Mutating a minibinder against a DUF559 domain-containing protein from Mobiluncus mulieris

Target sequence: MNKEYYRGIFSTAMLRERQVSRRRQEKLVSEGKLRQIRHGWYATNDAHQDAIRAIKHGGQVGCISGCKVHGLWIPPKYQKGLHICLPEHTAVDSSLAKRGITAHRGGNRGISAIRSVEDCLVDVMTHHDPETALIVLESAVNNRFITFSDGEALIAGLTARKRKPLRFFERGAQSGSETRIRLFFRRRNIKVKPQEPLRNIGWVDLLVGKSLIVECDGRAYHSSESATHNDRVRDEYADLQGYSVIRLSYGQIWDEWEQTQEYLEKKIKTHRYRYLPQPI

Starting binder: DDFIEFAIEIFEFLYEKMKKYNFSKKEEEKLLEKFKQLFKEYFQEFKKNKPDDDESVSKIMKKLYREADDPIQDLVIKRREEEKNKYDFKILE

Backbone model:
């Protein structure tokens, strides 16, 4: 389902669809309520600046940047910069990269300044790594922009080569950090239960195998003394019940991921996660 | 017991989620009243049925989470639609 997203930017086609005559368009411009940003495109005074930039370069805000604009969780490395989508045969200005703009092919001229949620998801699945694609897809499901079935349909529309690494698309992740960690284990054929209540312990972010708890700390490191104490007591209870607990900070997941992966690989080589916890 | 501790964690998590959205006081009161209603319903069901296996407990608690989260998400979707329509009606009228 493709839904238009205006953010204060209108094509001539959008204005005509809303029955805004050419004479009324000219009047709105003379009154300072609209301004022309390029041929056939107009912006209000409070229009989204990245959308203006995209239109000025002949494209749309899309892909990972469109996911951000829609409010989806995106990987930290994409928080800066702007990704736009250009029509298939549009010449690409080689200086865009110096302006922090990444251009992808596949945009549609004249539809909107910002691609729909579904189009942005397909853009990411097409142009970015599978992990990034799963993060935005699962965020879109978790935030109810699409259903899980909608996500399956979008994946089904890809080539077989692009579909295969997205086979790990699942419900339940509450953050991109959880998706990243779950995917690490799932790619190694290890079962993971997200958001699992465990008797005498509480809710855990991920239960890996039968006895490995992985907590993805989505909070800032400035957490209260009370929250830190509660985490330690809970980890002690888990240990007494025979669980192994790994608590990963945001930095360990996103800034130090290679080191963290080496640590996780050593943990899984013990094979302890395969067996039920044995209480002390 | 386990139900009470799991339910408290669910409602604390969802209360923090609610605060991030800055719902009105009236909206927040309605959501909290829903939490109370669900707690009572699931507590009575838990007492009566006394589920003993981990899988049954997990299923029930995840259902409670979903039912408590649904009205929060309904408000988020409503706000999302209102924000989307803001420019359509204001500037072009």
């Amino acid at each position: 389902m493709n839904k238009e997203y205006y953010r204060g930017i209108f094509s001539t086609a959008m204005l005509r669809e809303r029955q805004v005559s050419r004479r009324r368009q000219e009047k709105l411009v003379s009154e300072g309520k609209l301004r022309q940003i390029r041929h056939g495109w107009y912006a209000t005074n409070d229009a989204h600046q990245d959308a203006i930039r995209a239109i000025k370069h002949g494209g749309q805000v899309g892909c990972i940047s469109g996911c951000k604009v829609h409010g989806l969780w995106i990987p930290p490395k994409y928080q800066k910069g702007l990704h736009i989508c250009l029509p298939e045969h549009t010449a690409v200005d080689s200086s865009l990269a110096k302006r922090g703009i990444t251009a992808h092919r596949g945009g549609n001229r004249g539809i909107s300044a910002i691609r729909s949620v579904e189009d942005c998801l397909v853009d990411v699945m097409t142009h970015h790594d599978p992990e990034t694609a799963l993060i935005v897809l699962e965020s879109a499901v978790n935030n109810r922009f699409i259903t899980f079935s909608d996500g399956e349909a979008l994946i089904a529309g890809l080539t077989a080569r692009k579909r295969k690494p997205l086979r790990f698309f699942e419900r339940g992740a509450q953050s991109g950090s959880e998706t990243r960690i779950r995917l690490f284990f799932r790619r190694r054929n290890i079962k993971v239960k997200p958001q699992e209540p465990l008797r005498n312990i509480g809710w855990v972010d991920l239960l890996v195998g039968k006895s490995l708890i992985v907590e993805c700390d989505g909070r800032a490191y400035h957490s209260s003394e009370s929250a830190t104490h509660n985490d330690r007591v809970r980890d002690e209870y888990a240990d007494l019940q025979g669980y192994s607990v790994i608590r990963l900070s945001y930095g360990q997941i996103w800034d130090e991921w290679e080191q963290t992966q080496e640590y996780l690989e050593k943990k899984i080589k013990t094979h302890r996660y395969r067996y039920l916890p044995q209480p002390i | 017991d386990d139900f009470i501790e799991f339910a408290i964690e669910i409602f604390e998590f969802l209360y923090e989620k609610m605060k991030k959205y800055n719902f009105s006081k009236k909206e927040e009161e309605k959501l909290l009243e829903k939490f109370k209603q669900l707690f009572k319903e699931y507590f009575q069901e838990f007492k009566k049925n006394k589920p003993d296996d981990d899988e049954s407990v997990s299923k029930i608690m995840k259902k409670l989470y979903r039912e408590a989260d649904d009205p929060i998400q309904d408000l988020v979707i409503k706000r999302r639609e209102e924000e989307k329509n803001k420019y359509d009606f204001k500037i072009l009228e």

All structures and binding effects here are computed predictions, not experimental measurements.

Problem. Binder F6, in helix 1, lies against target P197, L198, G202 and W203, while binder D88, in helix 4, meets target Y6 and pairs with R18. Where does F6N/D88G stand against the starting design?

Solution. Behind it in predicted binding. N6 hydrogen-bonds to the target W203 backbone but leaves L198, and G88 has no lasting contact. Either loss could contribute, and the starting design remains the current lead.

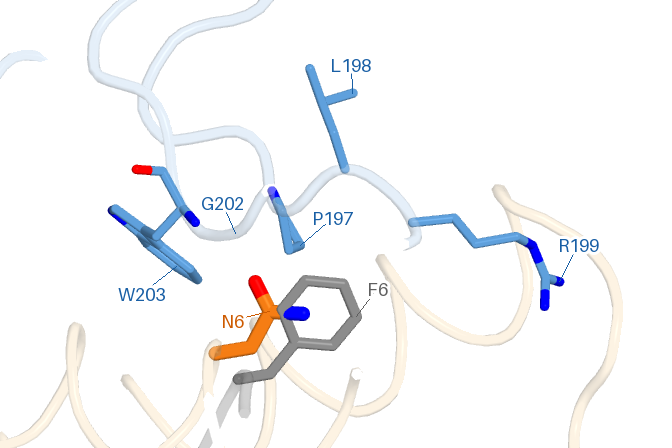
F6N beside target P197, L198, R199, G202 and W203, with the old side chain gray, the new one orange and the target blue. In every panel, a dashed line is a polar contact in that particular model; the text counts only contacts that most of the models share.

Problem. Binder D54 grazes target R199 and binder K84 grazes K3 and E4. Binder R80, in helix 3, hydrogen-bonds to the target N143 backbone and rests on F145. Is D54N/R80A/K84R worth making?

Solution. Probably not; binding is predicted to fall sharply. N54 hydrogen-bonds to target R199 and Y243, and R84 reaches target Y5, but A80 loses its partners. Removing the long arginine may outweigh those gains.

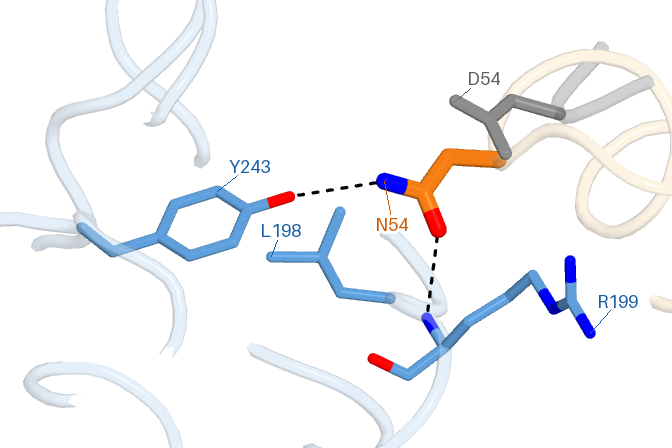
D54N with target L198, R199 and Y243.

Problem. In binder helix 3, V57 skims target R199 and S58 hydrogen-bonds to target E196. The binder's terminal E93 bonds through its backbone to target R24. What is the expected outcome of V57Y/S58K/E93Q?

Solution. Probably unchanged binding. Y57 settles against target R199, and K58 forms a salt bridge with target E196. Its charge also sits near target K193, and Q93 loses the R24 bond, so the effects may cancel.

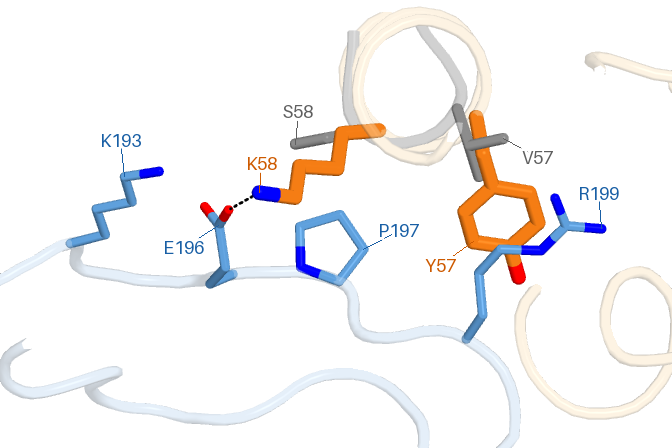
S58K and V57Y with target K193, E196, P197 and R199.

Problem. Binder D2 pairs with target R199 and bonds to the N200 backbone, and binder Y65, in helix 3, hydrogen-bonds to target Q174. How does D2V/Y65F compare with the current lead?

Solution. About level in predicted binding. V2 only brushes target R199, and F65 only brushes W203. The lost polar bonds seem dispensable, perhaps because water satisfies those groups equally well.

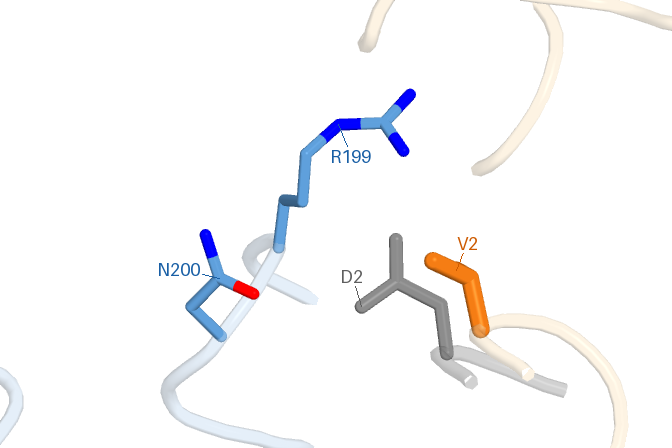
D2V with target R199 and N200.

Problem. Binder P51, in a loop, grazes target R199, and binder Y65 bonds to Q174. Binder L92, in helix 4, nestles against target F10 and L15. Is P51A/Y65F/L92E worthwhile?

Solution. Not for binding; no change is expected. F65 leans on target W203, while A51 and E92 hold no steady contact. Glutamate suits a hydrophobic patch poorly, so the tolerance suggests that the binder's tail contributes little.

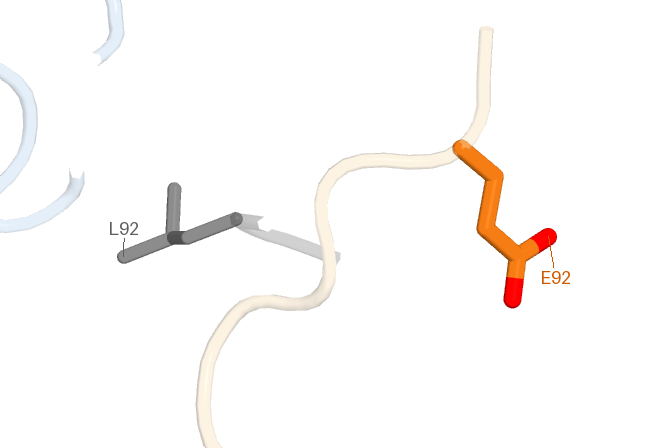
L92E, with the old binder laid onto the new pose and no target residue near enough to draw.

Problem. In binder helix 3, E55 pairs with target K193, and K62 pairs with target E196 while lying against W203. Binder I91, in helix 4, skims target K33 and T44. What is expected of E55Y/K62L/I91W?

Solution. Probably much weaker binding. The complex has no reliable predicted arrangement, so new contacts cannot be read. Removing both salt bridges is a plausible cause, though the bulky tryptophan may also matter.

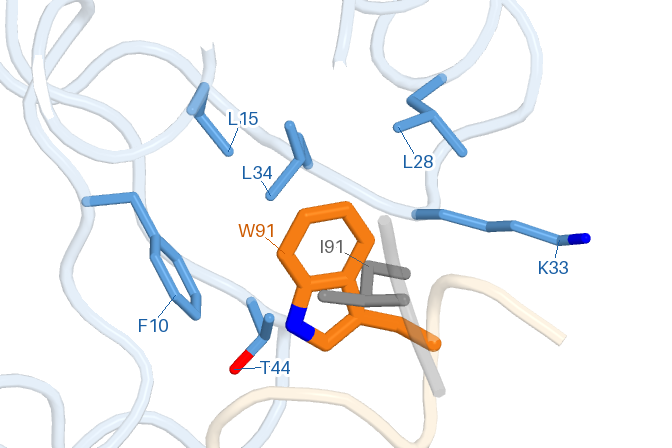
I91W with target F10, L15, L28, K33, L34 and T44.

Problem. Binder K62 meets target E196 and W203, and binder Q73, further along helix 3, rests on target R144. Where does K62Y/Q73R stand against the current lead?

Solution. Behind it, by prediction. Y62 hydrogen-bonds to target E196 and the P194 and Q195 backbones, and R73 stays on R144. Neutral tyrosine cannot replace the salt bridge, however, and binder E9 and D70 lose theirs to target R234 and R144. Lost charge pairing may explain the drop.

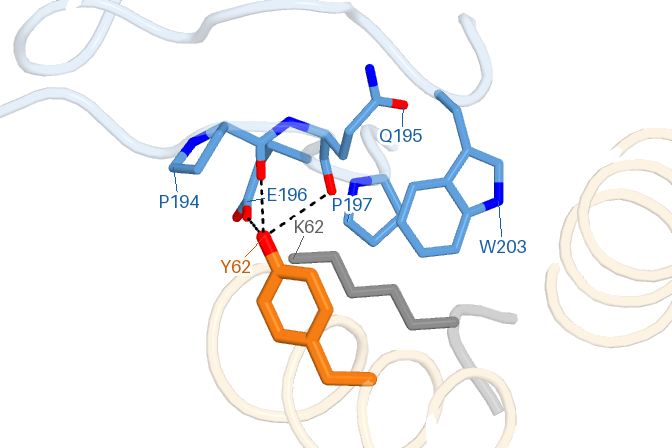
K62Y with target P194, Q195, E196, P197 and W203.

Problem. Binder I10, in helix 1, presses against target W203, binder P51 skims R199, and binder Y65 bonds to Q174. Is I10L/P51Q/Y65I worth making?

Solution. Probably not; a large loss of binding is predicted. I65 reaches target W203 and Q51 still skims R199, but L10 loses W203 and binder F6 loses its backbone bond there. The fit around this tryptophan may depend on shape as well as hydrophobicity.

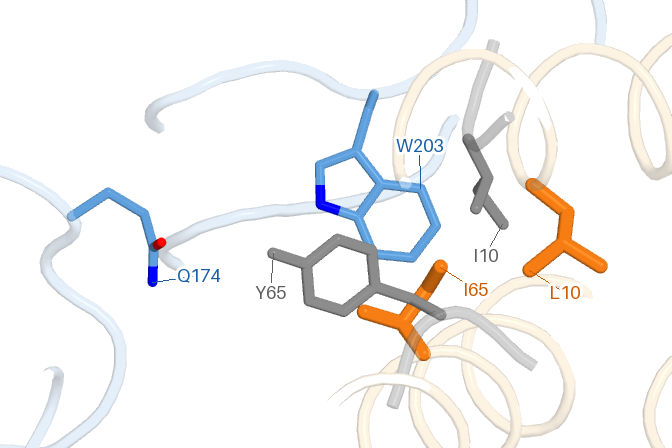
Y65I and I10L with target Q174 and W203.

Problem. Binder Q73 rests on target R144, and binder D88 meets target Y6 and R18. What is the expected outcome of Q73R/D88G?

Solution. Probably unchanged binding. R73 stays against target R144 despite their like charges, and G88 gives up the R18 salt bridge. That bridge appears dispensable, although new hydrogen bonds from binder K20 and Y21 to target N143 may compensate.

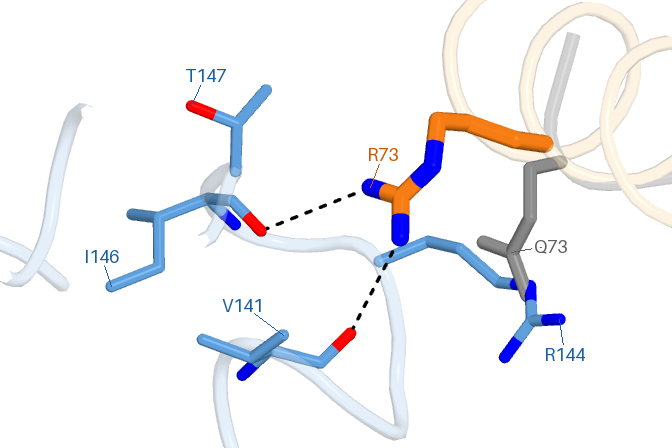
Q73R with target V141, R144, I146 and T147, the old binder laid onto the new pose.

Problem. Binder F6 covers target P197, L198, G202 and W203, binder V57 grazes R199, and binder Y65 bonds to Q174. How does F6N/V57F/Y65K compare with the current lead?

Solution. Far ahead in predicted binding, and it becomes the current lead. N6 hydrogen-bonds to the target L198 backbone and keeps the backbone bond to W203. F57 lies over target P197 and R199, K65 lies along W203, and binder M61 and K62 now reach P197. A closer fit around this stretch is the likely reason. F6N also appeared in a weaker variant, so the credit belongs to the combination.

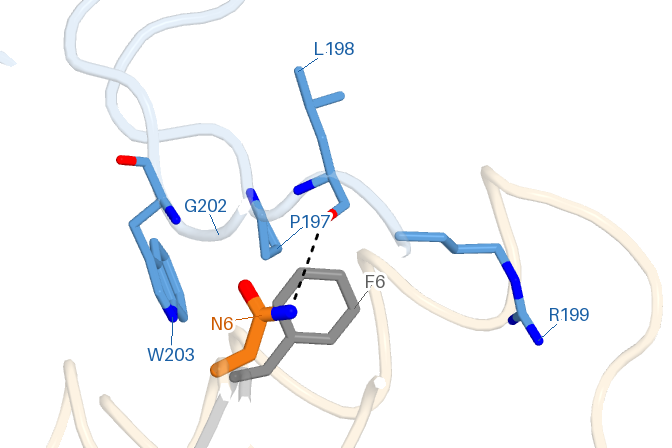
F6N with target P197, L198, R199, G202 and W203.

Problem. In the current lead, binder D2 pairs with target R199, F13 in binder helix 1 skims target Q174, and binder Q73 rests on R144. Is D2P/F13M/Q73R worthwhile?

Solution. Not for binding; no change is expected. P2 touches target R199 without a salt bridge, M13 reaches W203, and R73 stays on R144. Again, the charge at binder position 2 seems optional.

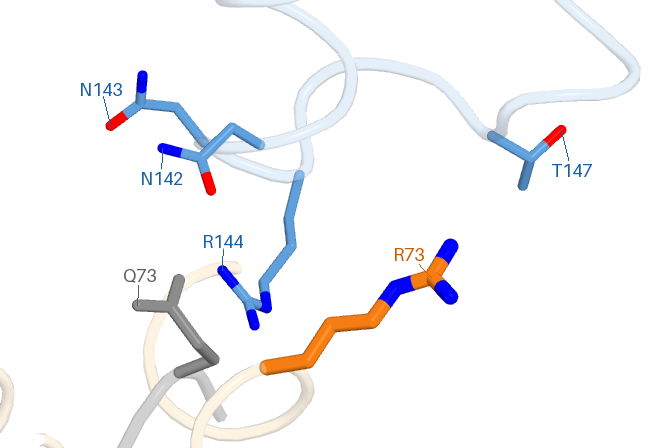
Q73R with target N142, N143, R144 and T147.

Problem. Binder S58 hydrogen-bonds to target E196 beside P197, and binder K65 lies along target W203. What is expected of S58Y/K65M?

Solution. Probably greatly diminished binding. M65 keeps target W203, while Y58 trades the E196 bond for contact with L198 and a bond to the R199 backbone. Binder F57 loses target P197 and binder N6 loses its packing against W203, suggesting that the large ring disturbs its neighbours. The lost lysine charge may also count.

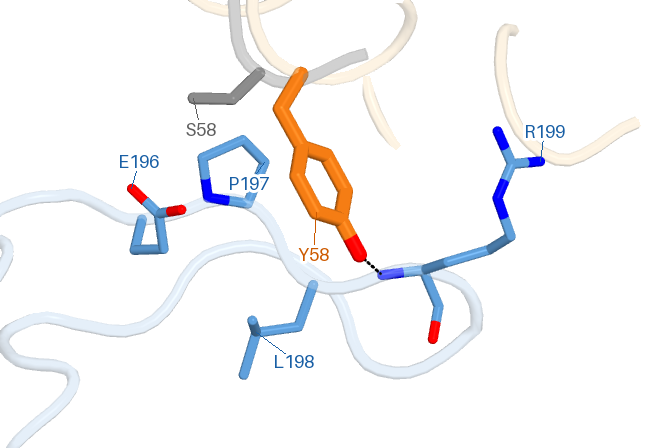
S58Y with target E196, P197, L198 and R199.

Problem. Binder D53, in the loop before helix 3, grazes target R199, and binder Q73 rests on R144. Where does D53S/Q73R stand against the current lead?

Solution. Level with it in predicted binding. Both new residues keep the old contacts, which probably explains the tie, although binder D70 loses its salt bridge to target R144.

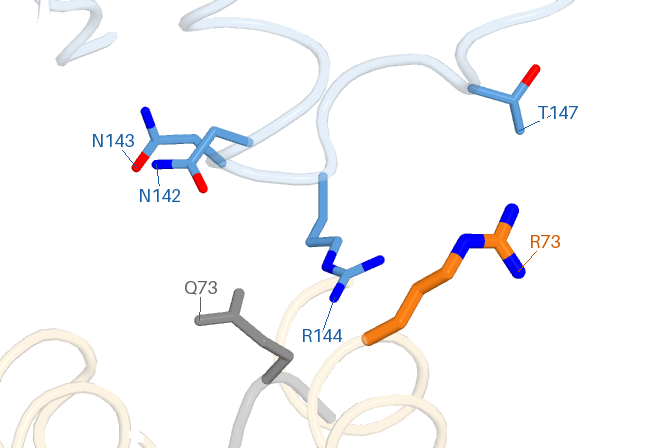
Q73R with target N142, N143, R144 and T147.

Problem. Binder E5, in helix 1, skims target N200, and binder Y87, in helix 4, lies against target R7. Is E5L/Y87R worth making?

Solution. Probably, yes. A gain in binding is predicted, and this variant becomes the current lead. L5 fits against target N200 and I201, and R87 forms a salt bridge with target D46. Binder K84 and N85 also gain bonds to the target N2 and E4 backbones. Added hydrophobic contact and better charge matching could both help.

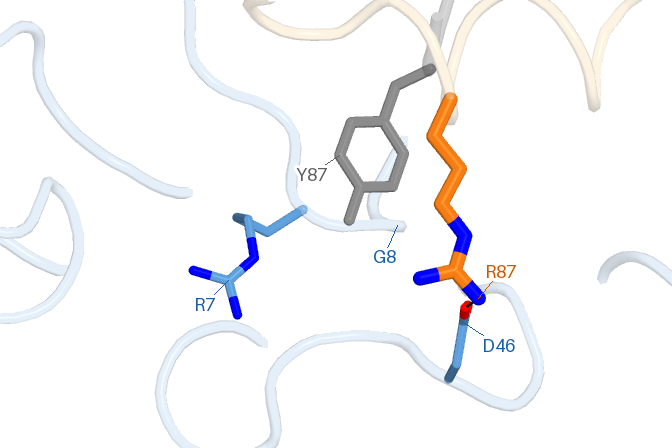
Y87R with target R7, G8 and D46.

Problem. Binder R66, in helix 3, sits near the like charge of target R171, and binder R87 pairs with target D46. What is the expected outcome of R66Y/R87K?

Solution. Probably unchanged binding. Y66 makes no lasting contact, and K87 keeps the salt bridge. Either positive side chain seems to serve target D46, and removing the possible repulsion brings no evident gain.

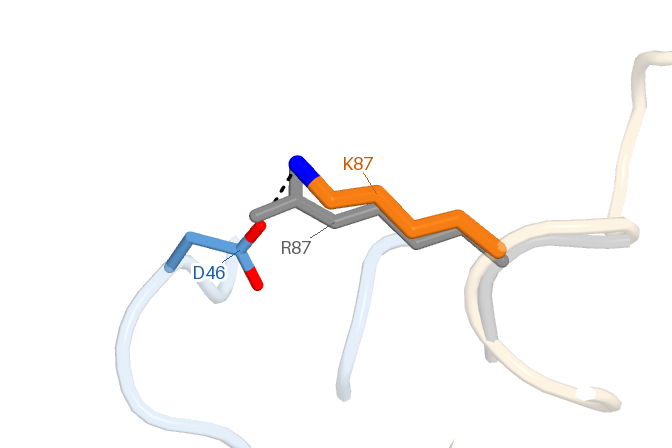
R87K with target D46.

Problem. In binder helix 1, F13 touches target Q174, and Y21 bonds to the target N143 backbone and rests on R144. Binder K65 lies along target W203. How does F13V/Y21W/K65R compare with the current lead?

Solution. About level, by prediction. V13 and W21 lose their contacts, while R65 keeps target W203 and adds a hydrogen bond to Q195. Either the lost contacts matter little or the arginine offsets them.

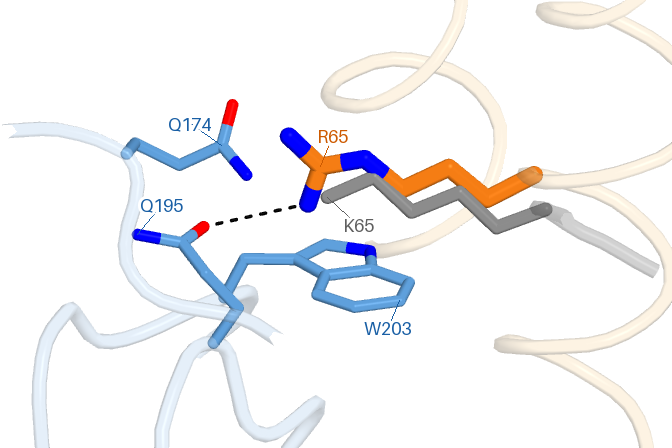
K65R with target Q174, Q195 and W203.

Problem. Binder D2 pairs with target R199. Binder E9, in helix 1, lies against target G202 and bonds to the W203 backbone, and binder R80 bonds to the target N143 and R144 backbones. Is D2I/E9W/R80K worthwhile?

Solution. Probably not; binding is predicted to fall. I2 and W9 still touch target R199 and W203, respectively, but without their polar bonds, and K80 has no steady contact. Binder K84 and N85 also lose bonds to the target backbone. Since other replacements of D2 were tolerated, E9W and R80K are the likelier causes.

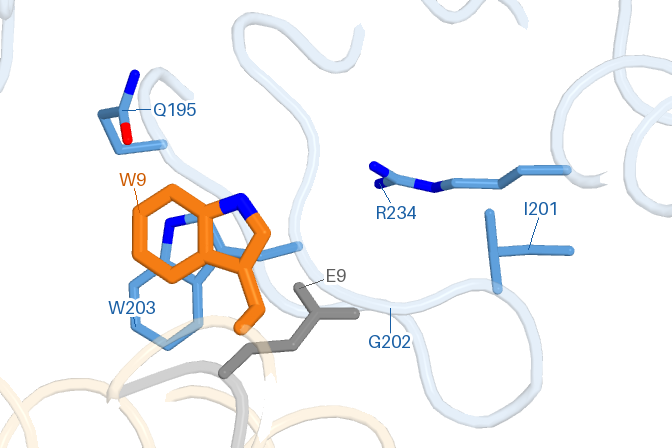
E9W with target Q195, I201, G202, W203 and R234.

The best design overall carries E5L/F6N/V57F/Y65K/Y87R. Its modelled interface is confident, and it is predicted to bind far better than the start.

Final binder: DDFILNAIEIFEFLYEKMKKYNFSKKEEEKLLEKFKQLFKEYFQEFKKNKPDDDESFSKIMKKLKREADDPIQDLVIKRREEEKNKRDFKILE

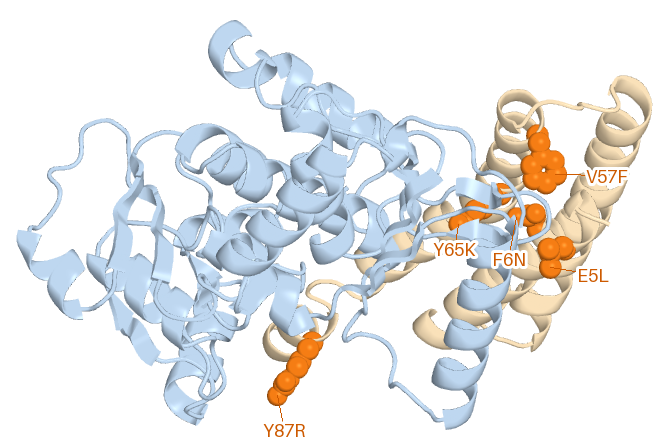
The final complex, with the target pale blue, the binder pale orange and the mutated side chains as orange spheres.

The predictions favor a close fit around the target stretch from E196 to W203, though no mutation was tested alone. On the binder, that means hydrophobic side chains such as L5, I10, F57 and M61, with N6 and E9 hydrogen-bonding to the target backbone. Target E196 appears to want a polar partner such as serine at binder position 58 and a lysine at 62, while lysine or arginine at 65 can lie along target W203.

Further out, the predictions favor arginine at binder position 80, reaching the target N143 and R144 backbones, and a positive charge at 87 facing target D46. Binder positions 2, 53, 66, 73 and 92 appear more forgiving. The changes to avoid, each seen in a variant with weaker predicted binding, are bulky rings at binder positions 9 and 58, leucine at 10, a neutral residue at 62 and replacement of R80.